# Editing a helical minibinder against an Hsp70 family protein

A binding site made mostly of helices poses a problem of mixed chemistry. On this Hsp70 family protein from the Terrabacteria group, leucines, alanines and a tyrosine lie among threonines, glutamines and charged side chains. A binder must cover the nonpolar surface without leaving polar groups buried and unpaired.

Target sequence: LEEKEIQRRERQYDSEVKKKADADRYAVEQSAAAEKAKRLAEADAKKKEEIEVRNEADQLVFTTEKTLKDLEGKIDEEQVKKANDAKDALKAAIEKGEFEDIKAKKDELQTIVQELTTKLYEEAAKQAQAQQEGAEGAQKADDNVVDAEYEEVNDDQEKK

Starting binder, 67 residues: DREREARKRERMRPLAALLPPAAPLLRRVARRARRGGNEKDKEIAKLLIIILPLLEMLMRQDNKDAA

Predicted complex (target, then binder):
């Protein structure tokens, strides 16, 4: 009788200690799993960023090359040279494969070509507006002139 | 990185404000170039056709950073 009661108290104590130990272990395991998942997600995000930046840099080089070639003779040669030099620097950085250098050169090229293209776009928009105002002197037309004529000439003729 | 991010926002802010919708401008200029044979309108249309792909790419790459 006394030995059975001791055994019963021992089992009850072991069960309570085990319950608490299991709960504590579970909490630690959940916290460790959450931290591991966070670190893996951060590493995946960084690798994704590196791939995206490299892809964007390649696209920027290609599109800049094409655009500057088409702009030759149409704009100031110093602006073309500045943009070409920045493009070549980015191309060299991509070939070296150093991510922070690629990122820095991409930012430099983006700044240069953004300034160039924004200026050209603003000049084109100003000239387009001035031409419309000069012609309007003979006939007044309002801003709702965006009509069927644009639709007619645009999409059906792009049958490539 | 904080300083780099500030420079990006400052650099790109004029672009986002200036370039909603480039397509209507191009369509308007192209229509005038076809109708009158105005050489200046033809030059404007050619220039826009040349620069729009680069402008659109720059805006796409900037939008990823702005999000």
């Amino acid at each position: 009788l006394e030995e059975k009661e001791i055994q019963r108290r021992e089992r009850q104590y072991d069960s309570e200690v085990k319950k608490k130990a299991d709960a504590d272990r579970y909490a630690v395991e959940q916290s460790a799993a959450a931290e591991k998942a966070k670190r893996l997600a951060e590493a995946d995000a960084k690798k994704k960023e590196e791939i995206e930046v490299r892809n964007e840099a390649d696209q920027l080089v290609f599109t800049t090359e094409k655009t500057l070639k088409d702009l030759e003779g149409k704009i100031d040669e110093e602006q073309v040279k500045k943009a070409n030099d920045a493009k070549d620097a980015l191309k060299a950085a991509i070939e070296k494969g150093e991510f922070e250098d690629i990122k820095a050169k991409k930012d430099e090229l983006q700044t240069i070509v953004q300034e160039l293209t924004t200026k050209l776009y603003e000049e084109a928009a100003k000239q387009a507006q001035a031409q419309q105002e000069g012609a309007e002197g003979a006939q007044k037309a309002d801003d709702n002139v965006v009509d069927a004529e644009y639709e007619e000439v645009n999409d059906d003729q792009e049958k490539k | 990185d904080r300083e780099r991010e500030a420079r990006k926002r400052e650099r790109m802010r004029p672009l986002a404000a200036l370039l909603p919708p480039a397509a209507p401008l191009l369509r308007r200029v192209a229509r005038r170039a076809r109708r009158g044979g105005n050489e200046k309108d033809k030059e404007i249309a050619k220039l826009l056709i040349i620069i729009l792909p680069l402008l659109e790419m720059l805006m796409r790459q900037d939008n990823k950073d702005a999000a």

All structures and outcomes here were predicted computationally, and none was tested by experiment. Each step edited the running best, initially the starting binder, which laid two helices against the target.

## Step 1: R11->E, V29->I, R35->Q

In binder helix 1, R11 hydrogen-bonded to target T111 and Q114, V29 rested on target A128, and R35 had no steady partner. Together, the edits left the predicted hold looser than that of the running best. No reliable pose emerged. Reversing a charge near target D107 may have hurt, but that edit was not isolated.

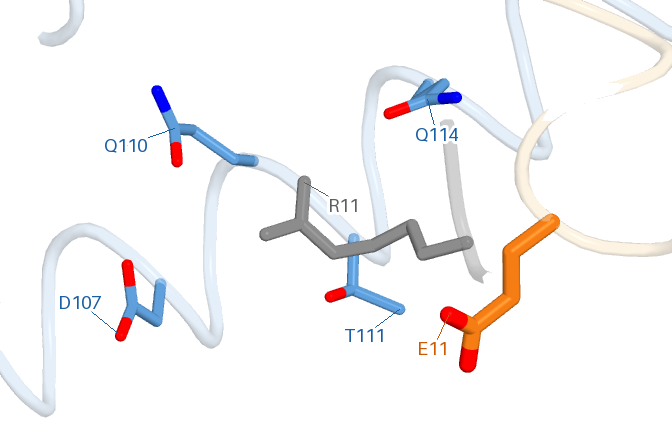
R11->E laid onto the earlier pose, with the old side chain gray, the new one orange, and target D107, Q110, T111 and Q114 blue. Only one of the repeated predictions is pictured each time, with dashes for its possible hydrogen bonds; the text follows the consensus of the predictions, so the two can differ.

## Step 2: I51->V

I51, in binder helix 2, nestled against target L71, L120 and Y121. The computed effect of valine on binding was detrimental. The binder could not be placed with confidence, suggesting that this hydrophobic cluster needed isoleucine's extra carbon.

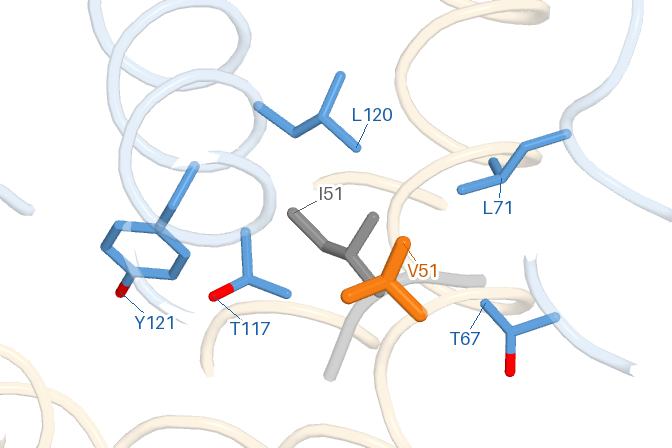
I51->V beside target L71, L120 and Y121.

## Step 3: L25->F, I44->V

L25 in binder helix 1 touched target A128, while I44 in helix 2 covered target A124, Q127 and A128. Relative to the running best, the pair weakened the modelled interaction. The pose was uncertain; either added bulk or lost reach could have spoiled the fit over the alanines.

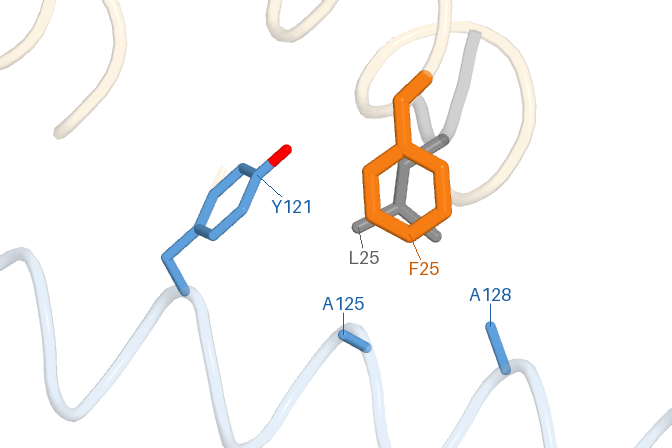
L25->F beside target Y121, A125 and A128.

## Step 4: R28->I

R28, in binder helix 1, lay against target Y150. With isoleucine there, binding was predicted to be compromised. No dependable pose remained, perhaps because a short, branched side chain could not replace arginine's reach or charge.

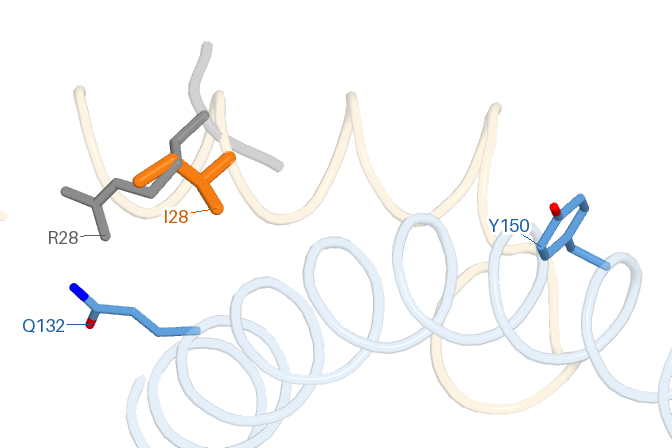
R28->I near target Q132 and Y150.

## Step 5: L25->I, R32->W

Along binder helix 1, L25 met target A128 and R32 grazed target Q131 and Q132. The edits loosened the predicted hold. The binder's placement was again unreliable, so altered branching and the bulky ring both remained possible causes.

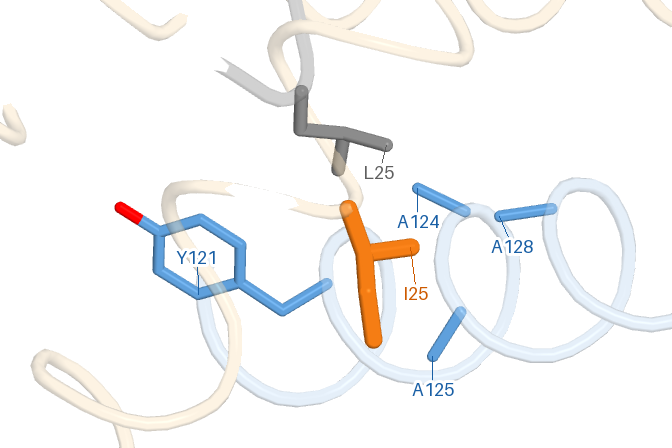
L25->I beside target Y121, A124, A125 and A128.

## Step 6: K64->R

K64, late in binder helix 2, formed a salt bridge with target E56. The computed effect of arginine was roughly neutral, and the starting binder remained the running best. R64 paired with both target E52 and E56, but helix 1 lost contacts with target D107, Y121 and E122, possibly cancelling the gain.

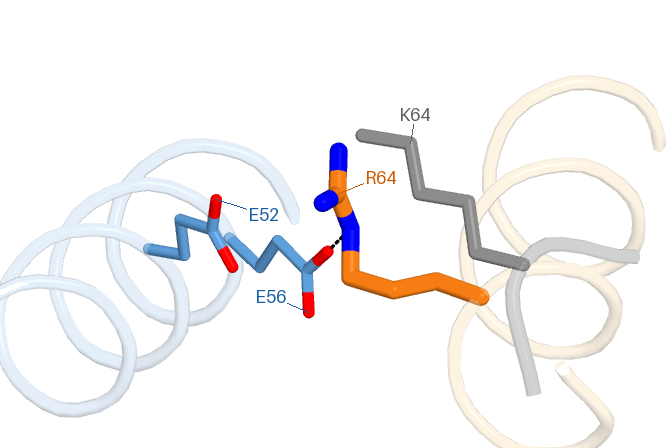
K64->R beside target E52 and E56.

## Step 7: P21->K, K46->R, K64->R

Neither P21 in binder helix 1 nor K46 in helix 2 had a steady partner, whereas K64 paired with target E56. The three edits made the predicted interaction stronger and were carried forward.

K21 brushed target Y121, R46 stayed unengaged, and R64 bridged target E52 and E56. Binder R4 no longer sat close to like-charged target K103, though binder L18 and L19 lost packing. Since K64->R alone had changed little, another edit probably contributed, perhaps by relieving helix 1 of a proline.

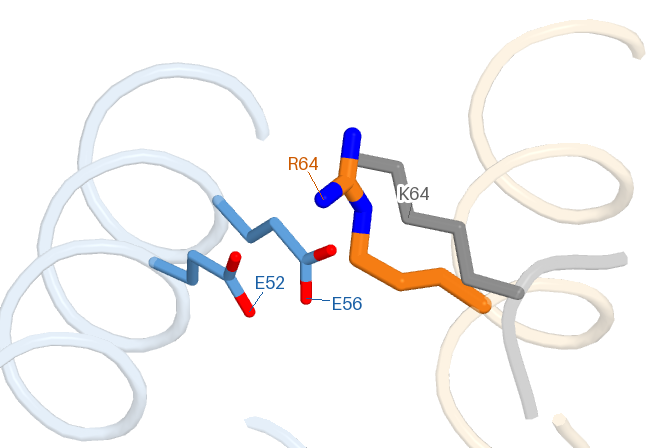
K64->R with target E52 and E56.

## Step 8: R4->W, I51->L

R4, early in binder helix 1, now skimmed target D107, and binder I51 touched target L120 and Y121. Binding was expected to suffer if both edits were made. W4 leaned on target K103, but L51 kept only target L120, and binder L54 lost target T117. Leucine's different branching may have fitted poorly, although tryptophan could have shared the blame.

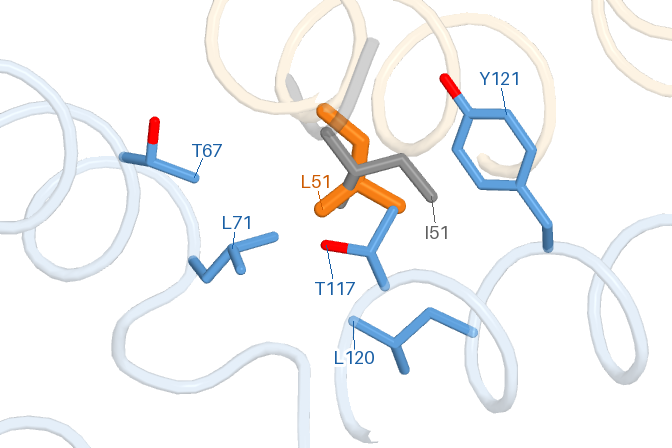
I51->L among target L71, T117, L120 and Y121.

## Step 9: R4->H

Binder R4 had only a glancing contact with target D107. Histidine left the predicted hold about as it was and was not kept. H4 found no lasting partner, suggesting that this position contributed little.

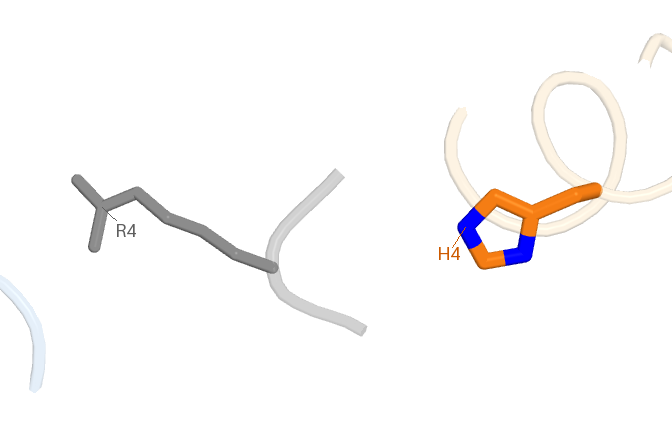
R4->H, with the old binder laid onto the new pose and no target residue near enough to draw.

## Step 10: R28->E, N38->S, I51->G

Binder R28 grazed target Q132, N38 in the binder's loop hydrogen-bonded to target Q131, and I51 met target L120 and Y121. The combined effect on computed binding was detrimental. S38 preserved the hydrogen bond, E28 had no stable contact, and G51 scarcely reached its former partners. Glycine probably left a cavity and a floppier helix, though the other edits could also have mattered.

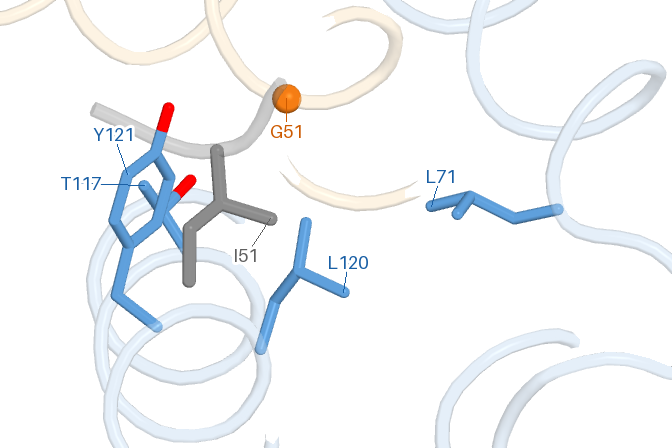
I51->G among target L71, T117, L120 and Y121.

## Step 11: L15->Y, R31->F, L54->F

In binder helix 1, L15 brushed target Q114 and R31 was unengaged; L54 in helix 2 sat among target T63, T67, V113 and T117. Relative to the running best, the edits weakened the modelled interaction.

Y15 contacted target Q114 and T118, F31 skimmed target D147 and A148, and F54 added target T64. However, binder K40, I44 and L58 lost packing, so the larger rings may have propped the helices apart.

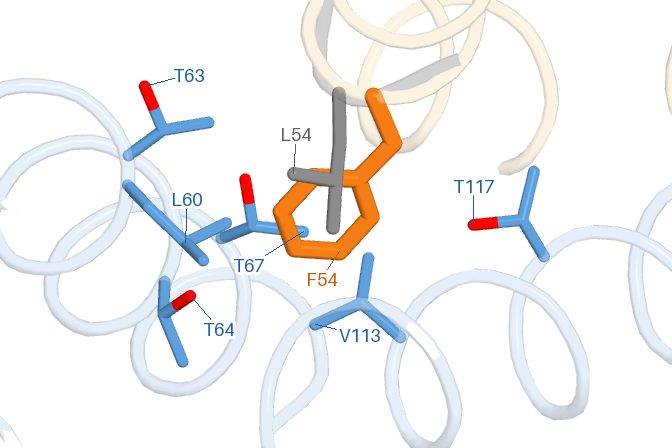
L54->F among target T63, T64, T67, V113 and T117.

## Step 12: R11->Y

Binder R11 made a backbone hydrogen bond with target Q114. With tyrosine in its place, binding was predicted to be compromised. Y11 lay against target E115 instead, while binder I44 and L48 lost target A128 and Y121, respectively. This polar patch apparently suited a flexible, positive side chain, consistent with step 1.

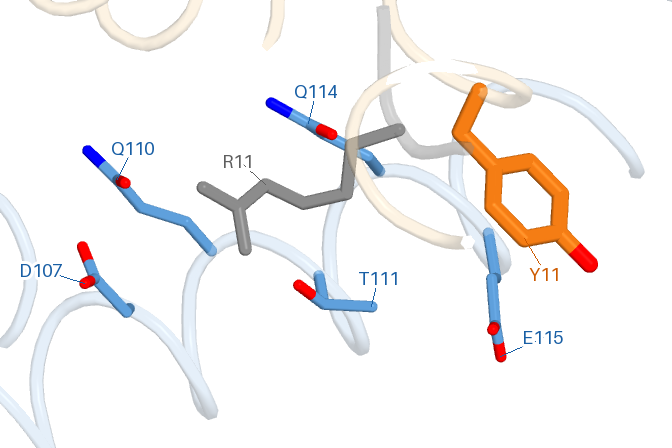
R11->Y near target D107, Q110, T111, Q114 and E115.

## Step 13: L25->N

Binder L25 now rested on target Y121 and A125. Asparagine left the predicted hold looser. N25 made no steady contact, the pose shifted, and binder N38 and K40 let go of target Q131. A polar amide was probably a poor match for a ring and a methyl group.

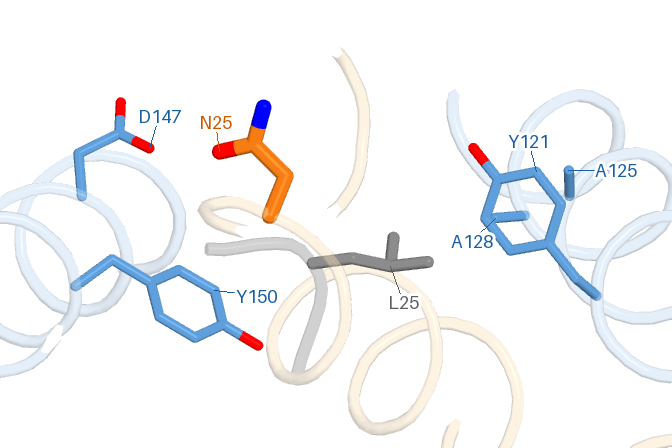
L25->N beside target Y121, A125 and A128.

## Step 14: D62->N

D62, in binder helix 2, had no consistent target contact. The effect of asparagine on computed binding was favorable, giving a new running best. N62 lightly touched target Q110 and Q114, and binder R11 gained a hydrogen bond to target Q110, although binder I50 lost target T67. Removing the negative charge may have freed R11 to engage the target.

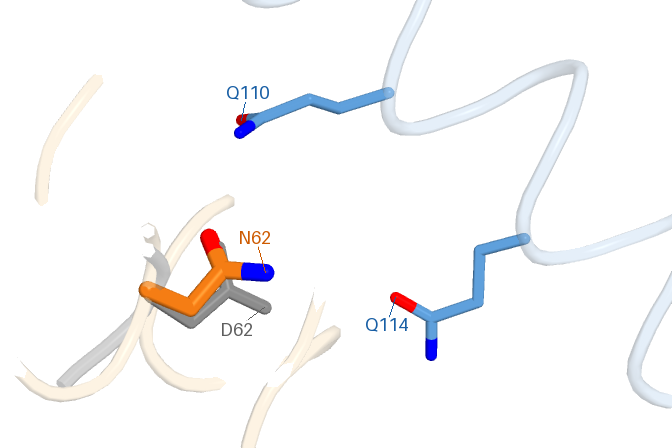
D62->N near target Q110 and Q114.

## Step 15: K8->I

K8, in binder helix 1, originally paired with target D107 but by now had no steady partner. Isoleucine made the predicted interaction stronger and was kept. I8 was equally unengaged, while target K106 gained a salt bridge with binder D65 and a like-charged neighbour in binder R4. These mixed changes did not clearly explain the result.

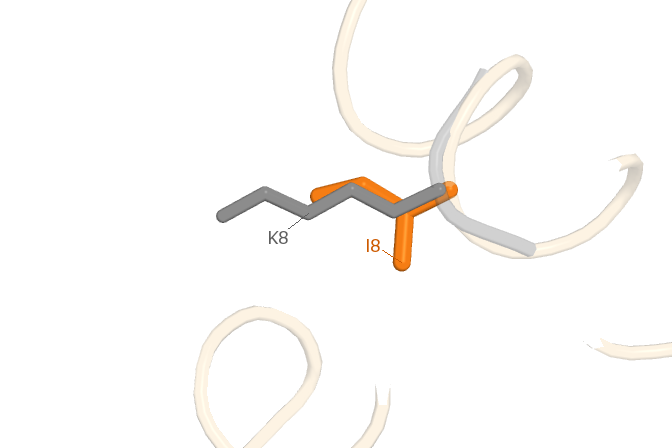
K8->I, with no target residue near enough to draw.

## Step 16: G36->T, D41->W

G36, late in binder helix 1, lacked a target partner, and D41, early in helix 2, just reached target Q131. With both edits, binding was expected to improve, and they were carried forward.

W41 spread over target A128, Q131 and Q132, and binder R32 traded its hydrogen bond to the target A128 backbone for one to target Q132. T36 stayed unengaged. The broad ring plausibly buried surface that aspartate could not, but neither edit was tried alone.

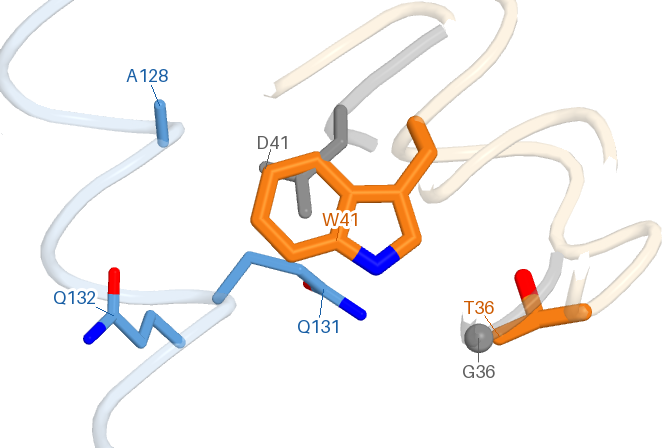
D41->W and G36->T with target A128, Q131 and Q132.

## The final design

The step 16 design was the overall best, with predicted binding far better than at the start and a confidently modelled interface. It carried K8->I, P21->K, G36->T, D41->W, K46->R, D62->N and K64->R.

Final sequence: DREREARIRERMRPLAALLPKAAPLLRRVARRARRTGNEKWKEIARLLIIILPLLEMLMRQNNRDAA

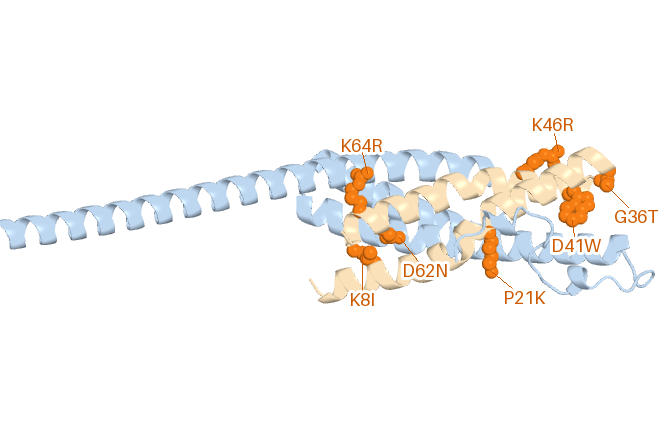
The final complex, with the target pale blue, the binder pale orange, and side chains that differ from the start as orange spheres.

## What this target wants from a binder

The predictions favored a closely fitted aliphatic core: binder I51 against target L71, L120 and Y121, and binder L25 against target Y121 and A125. Binder I44, L48, L54, M57 and L58 extended this nonpolar stripe, though none was tested alone.

Around the core, they favored arginine at binder position 11, facing target D107, Q110, T111 and Q114, and a neutral amide over an acid at binder position 62. Arginine beat isoleucine at binder position 28, isoleucine beat lysine at 8, and either lysine or arginine served at 64, opposite target E56. Tryptophan at binder position 41 and removal of the proline at 21 were favored only as parts of combined edits.

The predictions argued against shrinking binder I51, making L25 polar or giving up R11. They also cautioned against adding aromatic bulk where packing was already established, since new local contacts could come with losses elsewhere.